Biochemist: The target is a YcfA family protein: MTKIPRSVKPAELVRALKKEGFVVDRQTGSHARLKHPDGRATSIALHPKPVFHGTLRKILKEVDVSVEILQKLLK

The starting binder is a nanobody: EVQLVESGGGLVQPGGSLRLSCAASGFDIDEYTLSWVRQAPGKGLEWIGRIYTFGLADYNPSLKSLVTISRDNSKNTLYLQMNSLRAEDTATYYCARRATYHGSASYIWGQGTTVTVSS

Folding the sequences together gives this model.
């Protein structure tokens, strides 16, 4: 039973997704666009506060990463 | 050009173990999420699990204690280790790769390999 984390900051999420092979395709100051060679992609708003859990769910669906795997990538 | 070929199926006794292989060509297996799926006779597809690009896997909760997914990047081969096999594990087993993001079929499938668990 894996709960969605509520303390993940955008920078930590970007770092976690880089471990899964995502690269920052471009950054516009307020957003980072991440792409994976297999075609997965998402955009992450860059701010110092944690990512809202609803937004995090949407990002995880877009990148096809389970909450369980995200927690491992965050370590 | 992209191909997935499963192998290692056969007849096994209840309680036995078996390792299936999925040889990939036309792409590098460490650049895609890869999945194992099975289809028992007369039933629909059942997702077993997937391995992520960085090398960890997640699984169908009902099968998690019985299966392990791994890969050998130098052989471009995906594996499914199955333990404590039961008659209900009789199925055709497939590996699958996500199709490209350009809106074609969702997955590319292999031909499958058949596992029969019987006394």
């Amino acid at each position: 039973m894996t709960k969605i984390p509520r303390s993940v900051k955008p920078a930590e999420l970007v770092r976690a997704l880089k471990k899964e092979g995502f690269v920052v395709d471009r950054q516009t100051g307020s957003h980072a666009r991440l792409k994976h060679p297999d075609g997965r992609a998402t955009s992450i708003a860059l701010h110092p506060k944690p990512v809202f859990h609803g937004t995090l769910r949407k990002i995880l669906k877009e990148v096809d990463v389970s909450v369980e795997i995200l927690q491992k990538l965050l370590k | 050009e992209v191909q997935l070929v499963e192998s290692g199926g056969g007849l096994v006794q209840p309680g036995g173990s078996l390792r299936l292989s999925c040889a990939a060509s036309g792409f590098d297996i460490d650049e895609y999420t890869l999945s194992w799926v099975r289809q028992a006779p007369g039933k629909g597809l059942e997702w077993i699990g997937r391995i992520y690009t960085f090398g960890l896997a997640d699984y169908n909760p009902s099968l998690k204690s019985l299966v392990t997914i791994s890969r050998d990047n130098s052989k471009n081969t995906l594996y499914l280790q199955m333990n404590s096999l039961r008659a209900e594990d009789t199925a055709t087993y497939y590996c699958a790769r996500r199709a490209t993001y350009h809106g074609s079929a969702s997955y590319i499938w292999g031909q499958g390999t058949t596992v029969t668990v019987s006394s």

Where do they meet?

Structural biologist: The site spans the target's helical Glu20, Ile69, Lys72 and Leu73, its strand-and-loop stretch from His36 to Arg40, and its loop from Asp64 to Ser66. All structures and binding effects here are predicted, not measured. Numbering runs sequentially along each chain, and residues are the nanobody's unless assigned to the target.

Biochemist: What does T53V do in CDR2?

Structural biologist: Thr53 hydrogen-bonds to target Glu20, His36 and Arg40. The candidate ranks worse than the start, our reference until something beats it. No reliable pose emerges; the missing hydroxyl may matter in this background.

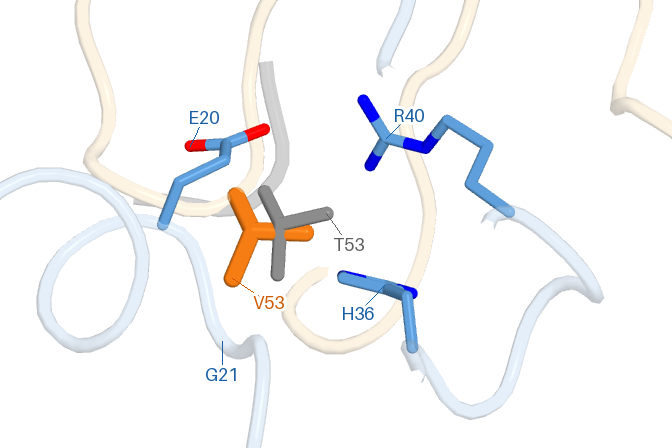
T53V, with the old side chain gray, the new one orange, and target Glu20, His36 and Arg40 blue. Dashes in these pictures mark polar contacts in a single prediction; the text goes by what most predictions agree on, which may be fewer bonds.

Biochemist: And Y52H, L56Y and Y101F together?

Structural biologist: In CDR2, Tyr52 lies against target Glu20, Val65 and Ile69, and Leu56 against target Lys72; CDR3's Tyr101 meets target Gly39. Computed binding goes down sharply. There is no dependable pose, and no single swap can be blamed.

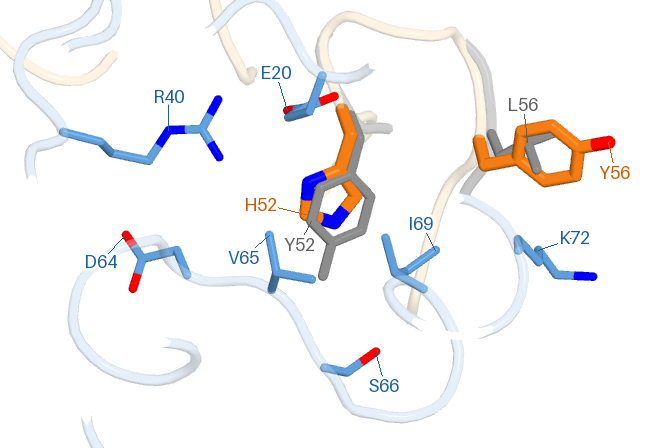
Y52H and L56Y near target Glu20, Val65, Ile69 and Lys72.

Biochemist: What about Y52V, T53D and Y101W?

Structural biologist: Tyr52 and Thr53 both touch target Glu20, and Tyr101 touches target Gly39. This candidate ranks far worse. Its placement is uncertain, but losing a ring and putting an acid beside a glutamate could both hurt.

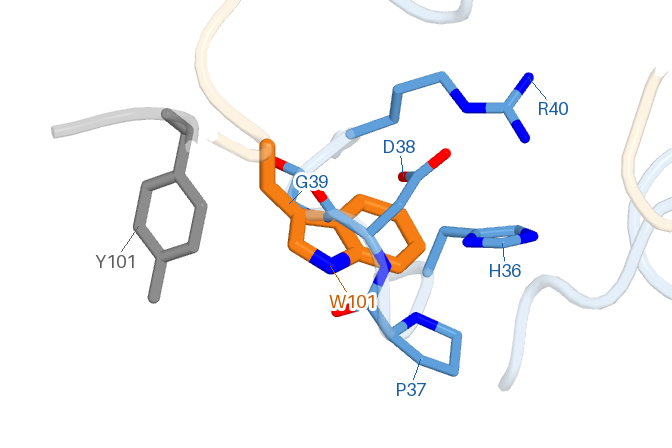
Y101W laid onto the earlier pose, beside target His36 through Arg40.

Biochemist: What happens with F54A?

Structural biologist: Phe54, in CDR2, rests on target Glu20, Ile69 and Leu73. The modelled interface improves, making this the reference. Ala54 keeps the backbone hydrogen bond to target Glu20, while Leu56 gains target Ile69 and Leu73. Removing the ring probably lets the leucine settle onto that hydrophobic patch.

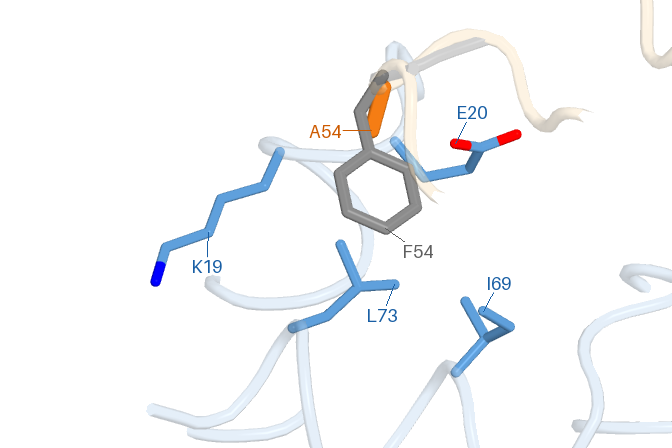
F54A beside target Glu20, Ile69 and Leu73.

Biochemist: How do T33L, T53V and S104F fare?

Structural biologist: CDR1's Thr33 grazes target Glu20, Asp38 and Arg40, Thr53 hydrogen-bonds to target Glu20 and His36, and CDR3's Ser104 has no lasting contact. The combination ranks worse. Leu33 reaches target Arg40 and Asp64, but Val53 lacks the hydroxyl's bonds, and Tyr101 loses the contacts it now has in the reference with target Asp38, Arg40 and Asp64. Those losses may outweigh the added packing.

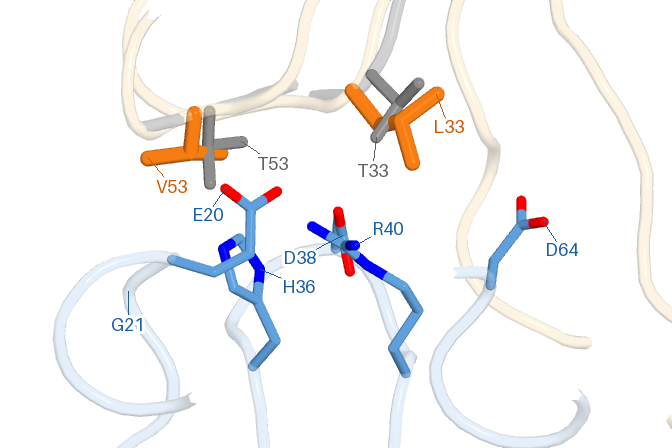
T53V and T33L near target Glu20, His36, Arg40 and Asp64.

Biochemist: And R98G in CDR3?

Structural biologist: Arg98 only brushes target Asp64. Computed binding goes down. Gly98 makes no stable contact and Tyr101 loses those same partners, perhaps because glycine loosens the loop.

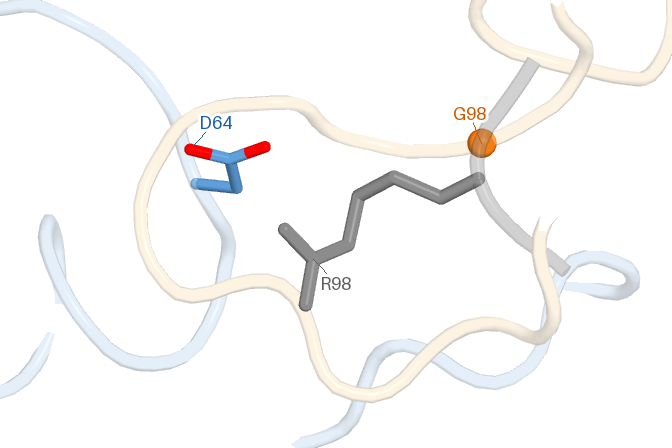
R98G beside target Asp64.

Biochemist: What comes of E31R, T53V and D58E?

Structural biologist: CDR1's Glu31 skims target His36 and Asp38, Thr53 bonds to target Glu20 and His36, and CDR2's Asp58 bonds to target Ser66 and touches target Ile69. This candidate ranks better and becomes the reference. Arg31's backbone hydrogen-bonds to target His36, Tyr32 gains target His36 and Pro37, and Arg98 meets target Asp38, although Tyr101 disengages. Val53 still holds target Glu20, and Glu58 keeps the serine bond despite nearing target Glu68. Removing an acid near target Asp38 may help, but that swap is not isolated.

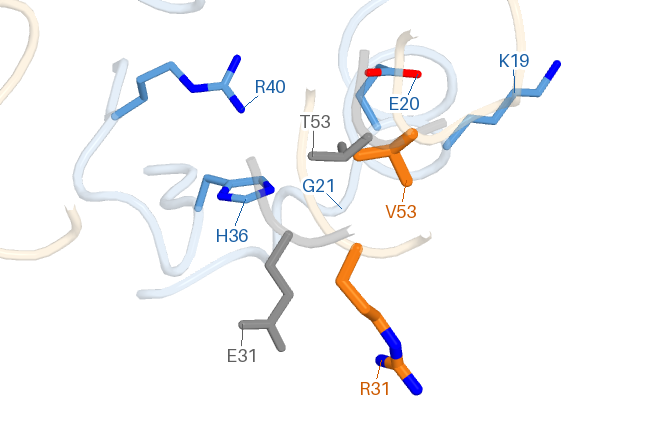
T53V and E31R near target Glu20, His36 and Arg40.

Biochemist: What about A57T, Y101I and S104F?

Structural biologist: CDR2's Ala57 grazes target Ile69, while Tyr101 and Ser104 have no regular partners. Computed binding goes up, so all three swaps carry forward. The new residues touch no more than the old, so their contacts do not explain the gain.

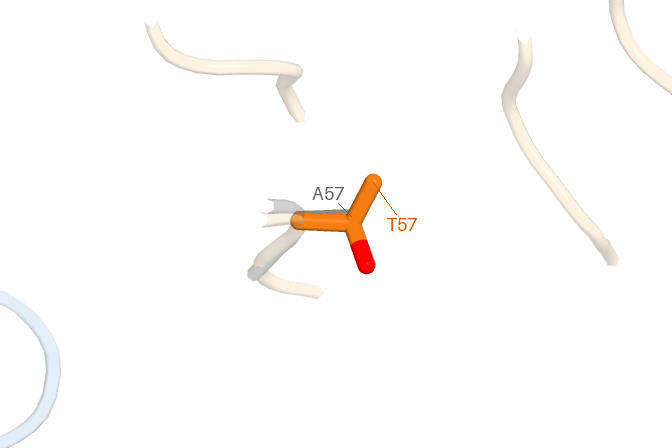
A57T, with no target residue close enough to draw.

Biochemist: And V53Y?

Structural biologist: Val53 sits against target Glu20. The modelled interface deteriorates. Tyr53 adds target Gly21 and His36, but Arg31 and Tyr32 lose their hold on that histidine, suggesting that the ring displaces CDR1.

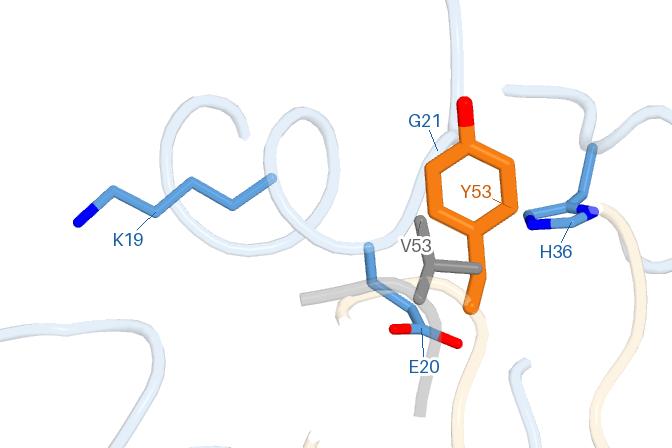
V53Y beside target Glu20, Gly21 and His36.

Biochemist: How does R98Q compare?

Structural biologist: Arg98 now lies against target Asp38 and Arg40 and forms a salt bridge with target Asp64. The swap ranks worse. Gln98 reaches only target Asp64, where its neutral hydrogen bond apparently cannot replace the charge pair and wider packing.

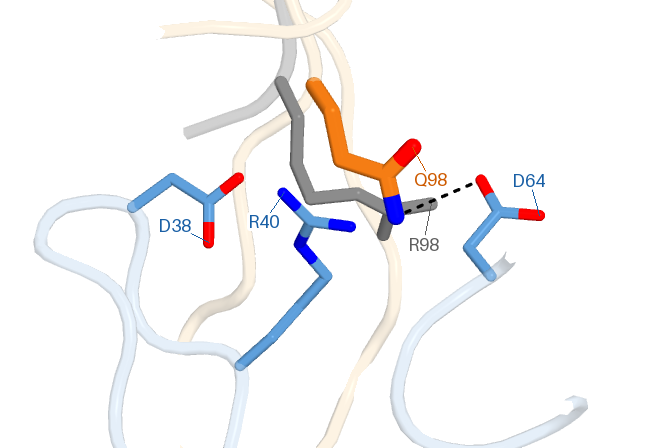
R98Q among target Asp38, Arg40 and Asp64.

Biochemist: Suppose Y52N, T57L and R98E come together?

Structural biologist: Tyr52 covers target Glu20, Val65 and Ile69, Thr57 skims that isoleucine, and Arg98 pairs with target Asp64. Computed binding goes down steeply. No trustworthy pose results; lost aromatic packing and repulsion between acids are plausible causes.

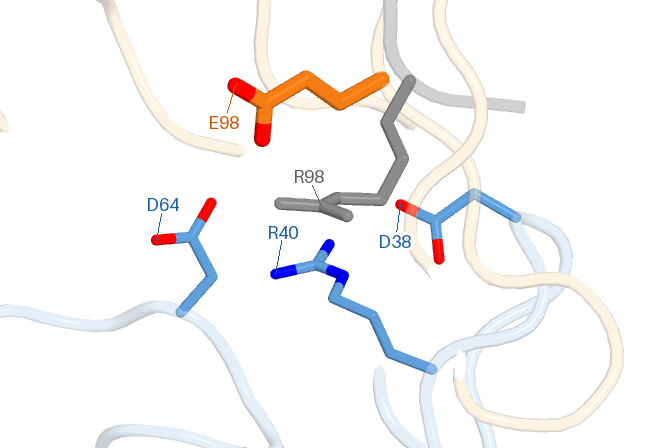
R98E laid onto the earlier pose, near target Asp38, Arg40 and Asp64.

Biochemist: What does R50E do in CDR2?

Structural biologist: Arg50 also forms a salt bridge with target Asp64. The candidate ranks worse. Glu50 finds no steady partner and Tyr52 slips off target Val65, so the bridge probably helps position this loop.

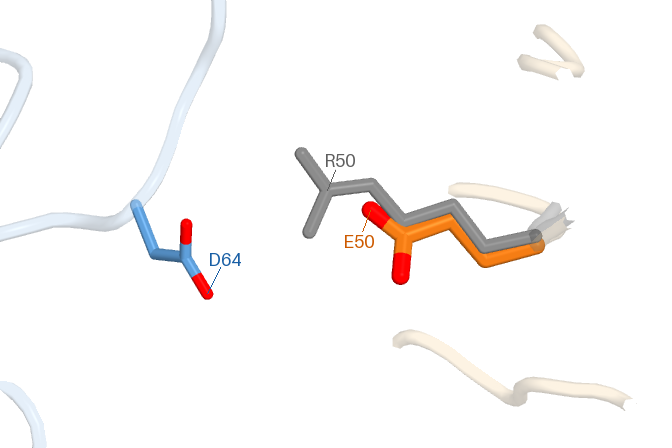
R50E beside target Asp64.

Biochemist: And T33L alone?

Structural biologist: Thr33 lightly touches target Glu20 and Arg40. The modelled interface improves, giving a new reference. Leu33 leans on target Asp64, Arg50 adds a hydrogen bond to that residue's backbone, and CDR3's Thr100 gains target Gly39 and the backbone of target Arg40, though Arg98 leaves target Asp38. The larger side chain may fill a gap and steady its neighbours. A swap from a losing combination can thus help in another setting.

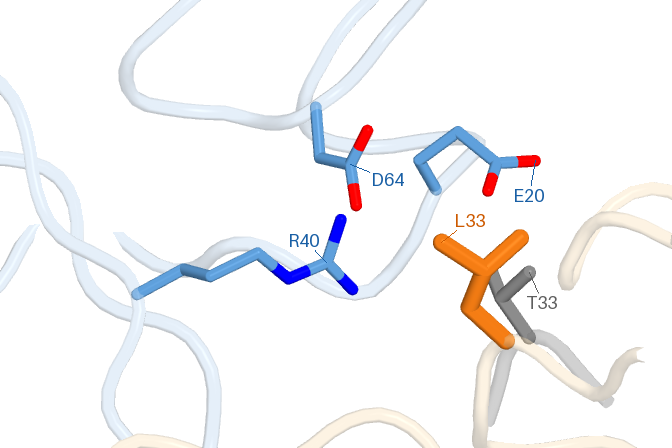
T33L among target Glu20, Arg40 and Asp64.

Biochemist: What follows from R50G?

Structural biologist: Arg50 now holds both the side chain and backbone of target Asp64. Computed binding goes down. Gly50 holds neither, and Thr100 loses its bond to target Arg40. Since glycine and glutamate both cost something, losing the arginine itself seems to matter.

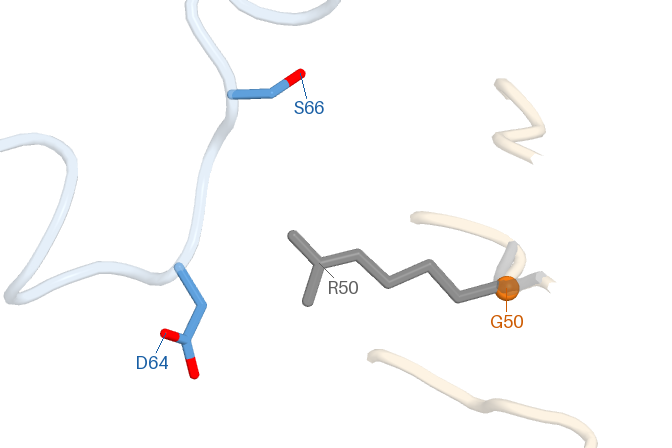
R50G near target Asp64 and Ser66.

Biochemist: How about V53I, A54F and T100I?

Structural biologist: Val53 and Ala54 bond through their backbones to target Glu20, while Thr100 bonds to the backbones of target Asp38 and Arg40. The modelled interface deteriorates markedly. Ile53 adds target His36, Phe54 touches target Lys19 and takes target Leu73 from Leu56, and Ile100 loses the threonine's hydrogen bonds. Crowding and lost polar contacts may both contribute.

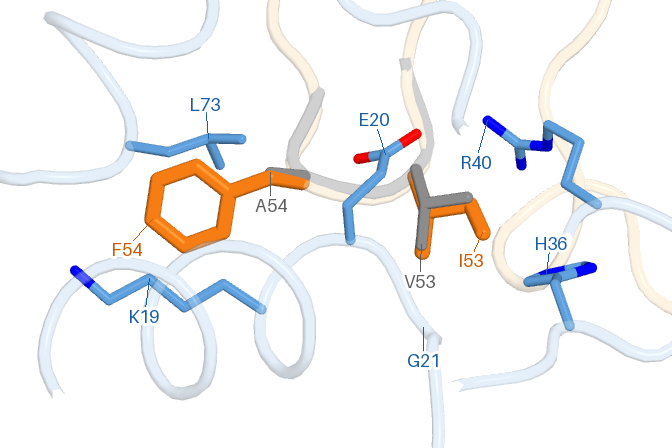
V53I and A54F near target Lys19, Glu20, His36 and Leu73.

Biochemist: And R97E in CDR3?

Structural biologist: Arg97 makes only glancing contact with target Asp38. This swap ranks far worse. Glu97 puts a negative charge near that aspartate, and Thr100 loses target Asp38 and Gly39. Repulsion probably pushes the loop away.

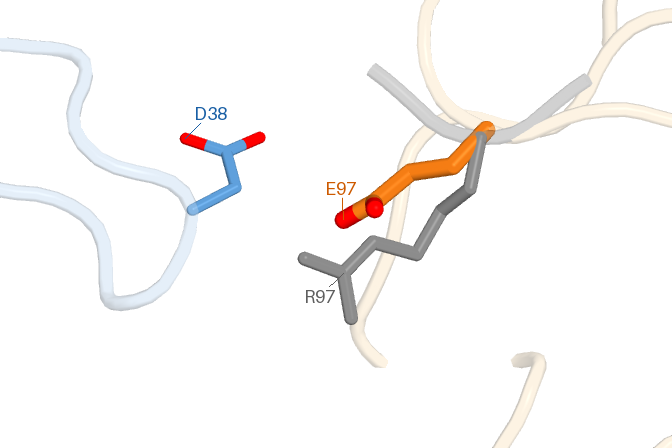
R97E beside target Asp38.

Biochemist: What of L33N, V53N and A99K?

Structural biologist: Leu33 rests on target Asp64, Val53 on target Glu20, and CDR3's Ala99 brushes target Asp38. Computed binding goes down substantially. Asn53 adds hydrogen bonds to target Glu20 and His36, but Asn33 and Lys99 hardly engage, and Thr100 loses bonds to the target backbone. The new bonds seemingly cannot offset those losses.

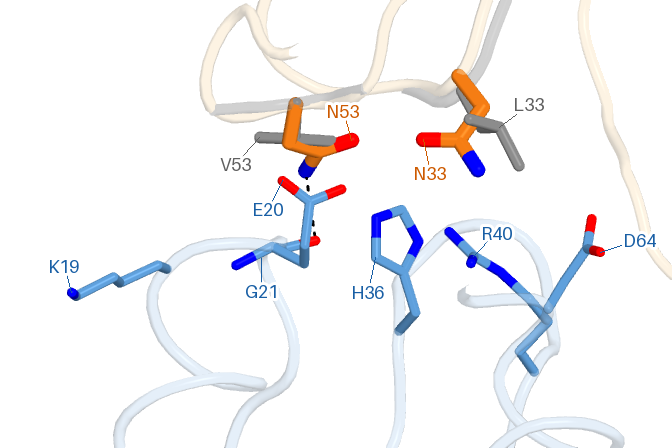
V53N and L33N near target Glu20, His36, Arg40 and Asp64.

Biochemist: And V53R?

Structural biologist: Val53 meets target Glu20 through packing and a backbone bond. The candidate ranks worse. Arg53 keeps both and reaches target Gly21, yet forms no salt bridge. Leu33 leaves target Asp64 and Arg50 loses its backbone bond there, so the added bulk may shift the nanobody.

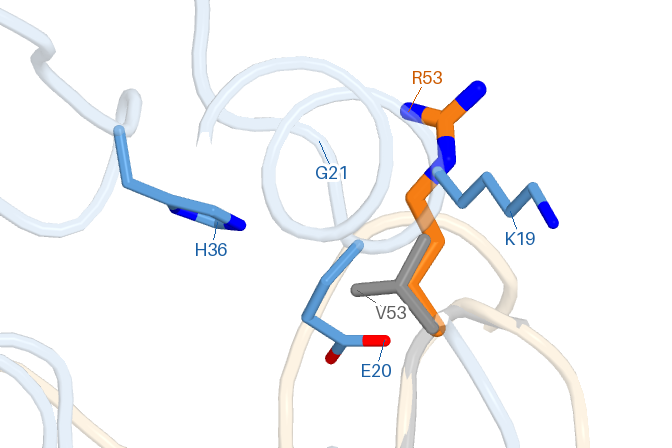
V53R beside target Glu20, Gly21 and His36.

Biochemist: Which design is best overall?

Structural biologist: The reference carrying E31R, T33L, T53V, F54A, A57T, D58E, Y101I and S104F. It ranks far better than the start, and its interface is predicted with confidence: EVQLVESGGGLVQPGGSLRLSCAASGFDIDRYLLSWVRQAPGKGLEWIGRIYVAGLTEYNPSLKSLVTISRDNSKNTLYLQMNSLRAEDTATYYCARRATIHGFASYIWGQGTTVTVSS

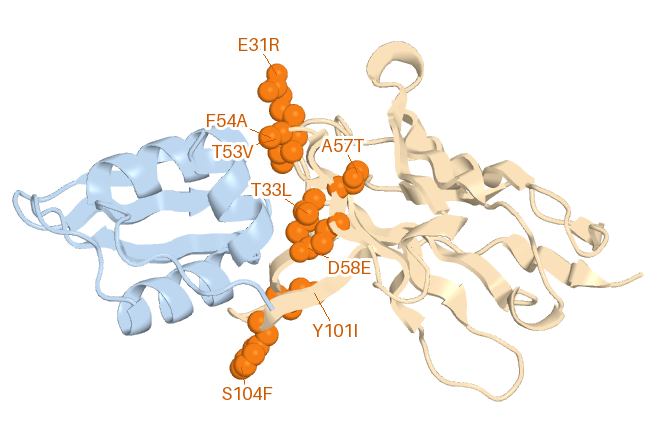
The final complex, with the target pale blue, the nanobody pale orange and side chains changed from the start as orange spheres.

Biochemist: So what does this target want from a binder?

Structural biologist: The predictions favor arginines at 50 and 98 pairing with target Asp64, with Leu33 packed alongside. Tyr52 and Leu56 cover the hydrophobic surface around target Ile69, though neither is swapped alone. The backbones at 53 and 54 hold target Glu20 and suit compact side chains: alanine at 54, and threonine or valine at 53, depending on the background. Arg31's backbone and Tyr32's ring meet target His36, Glu58 bonds to target Ser66, and Thr100 offers a small polar partner for the backbone of target Asp38 and Arg40.

The predictions disfavor acids at 50 and 97, glycine at 50 or 98, glutamine at 98, and bulk at 53 or 54, where a residue can gain contacts while costing its neighbours theirs.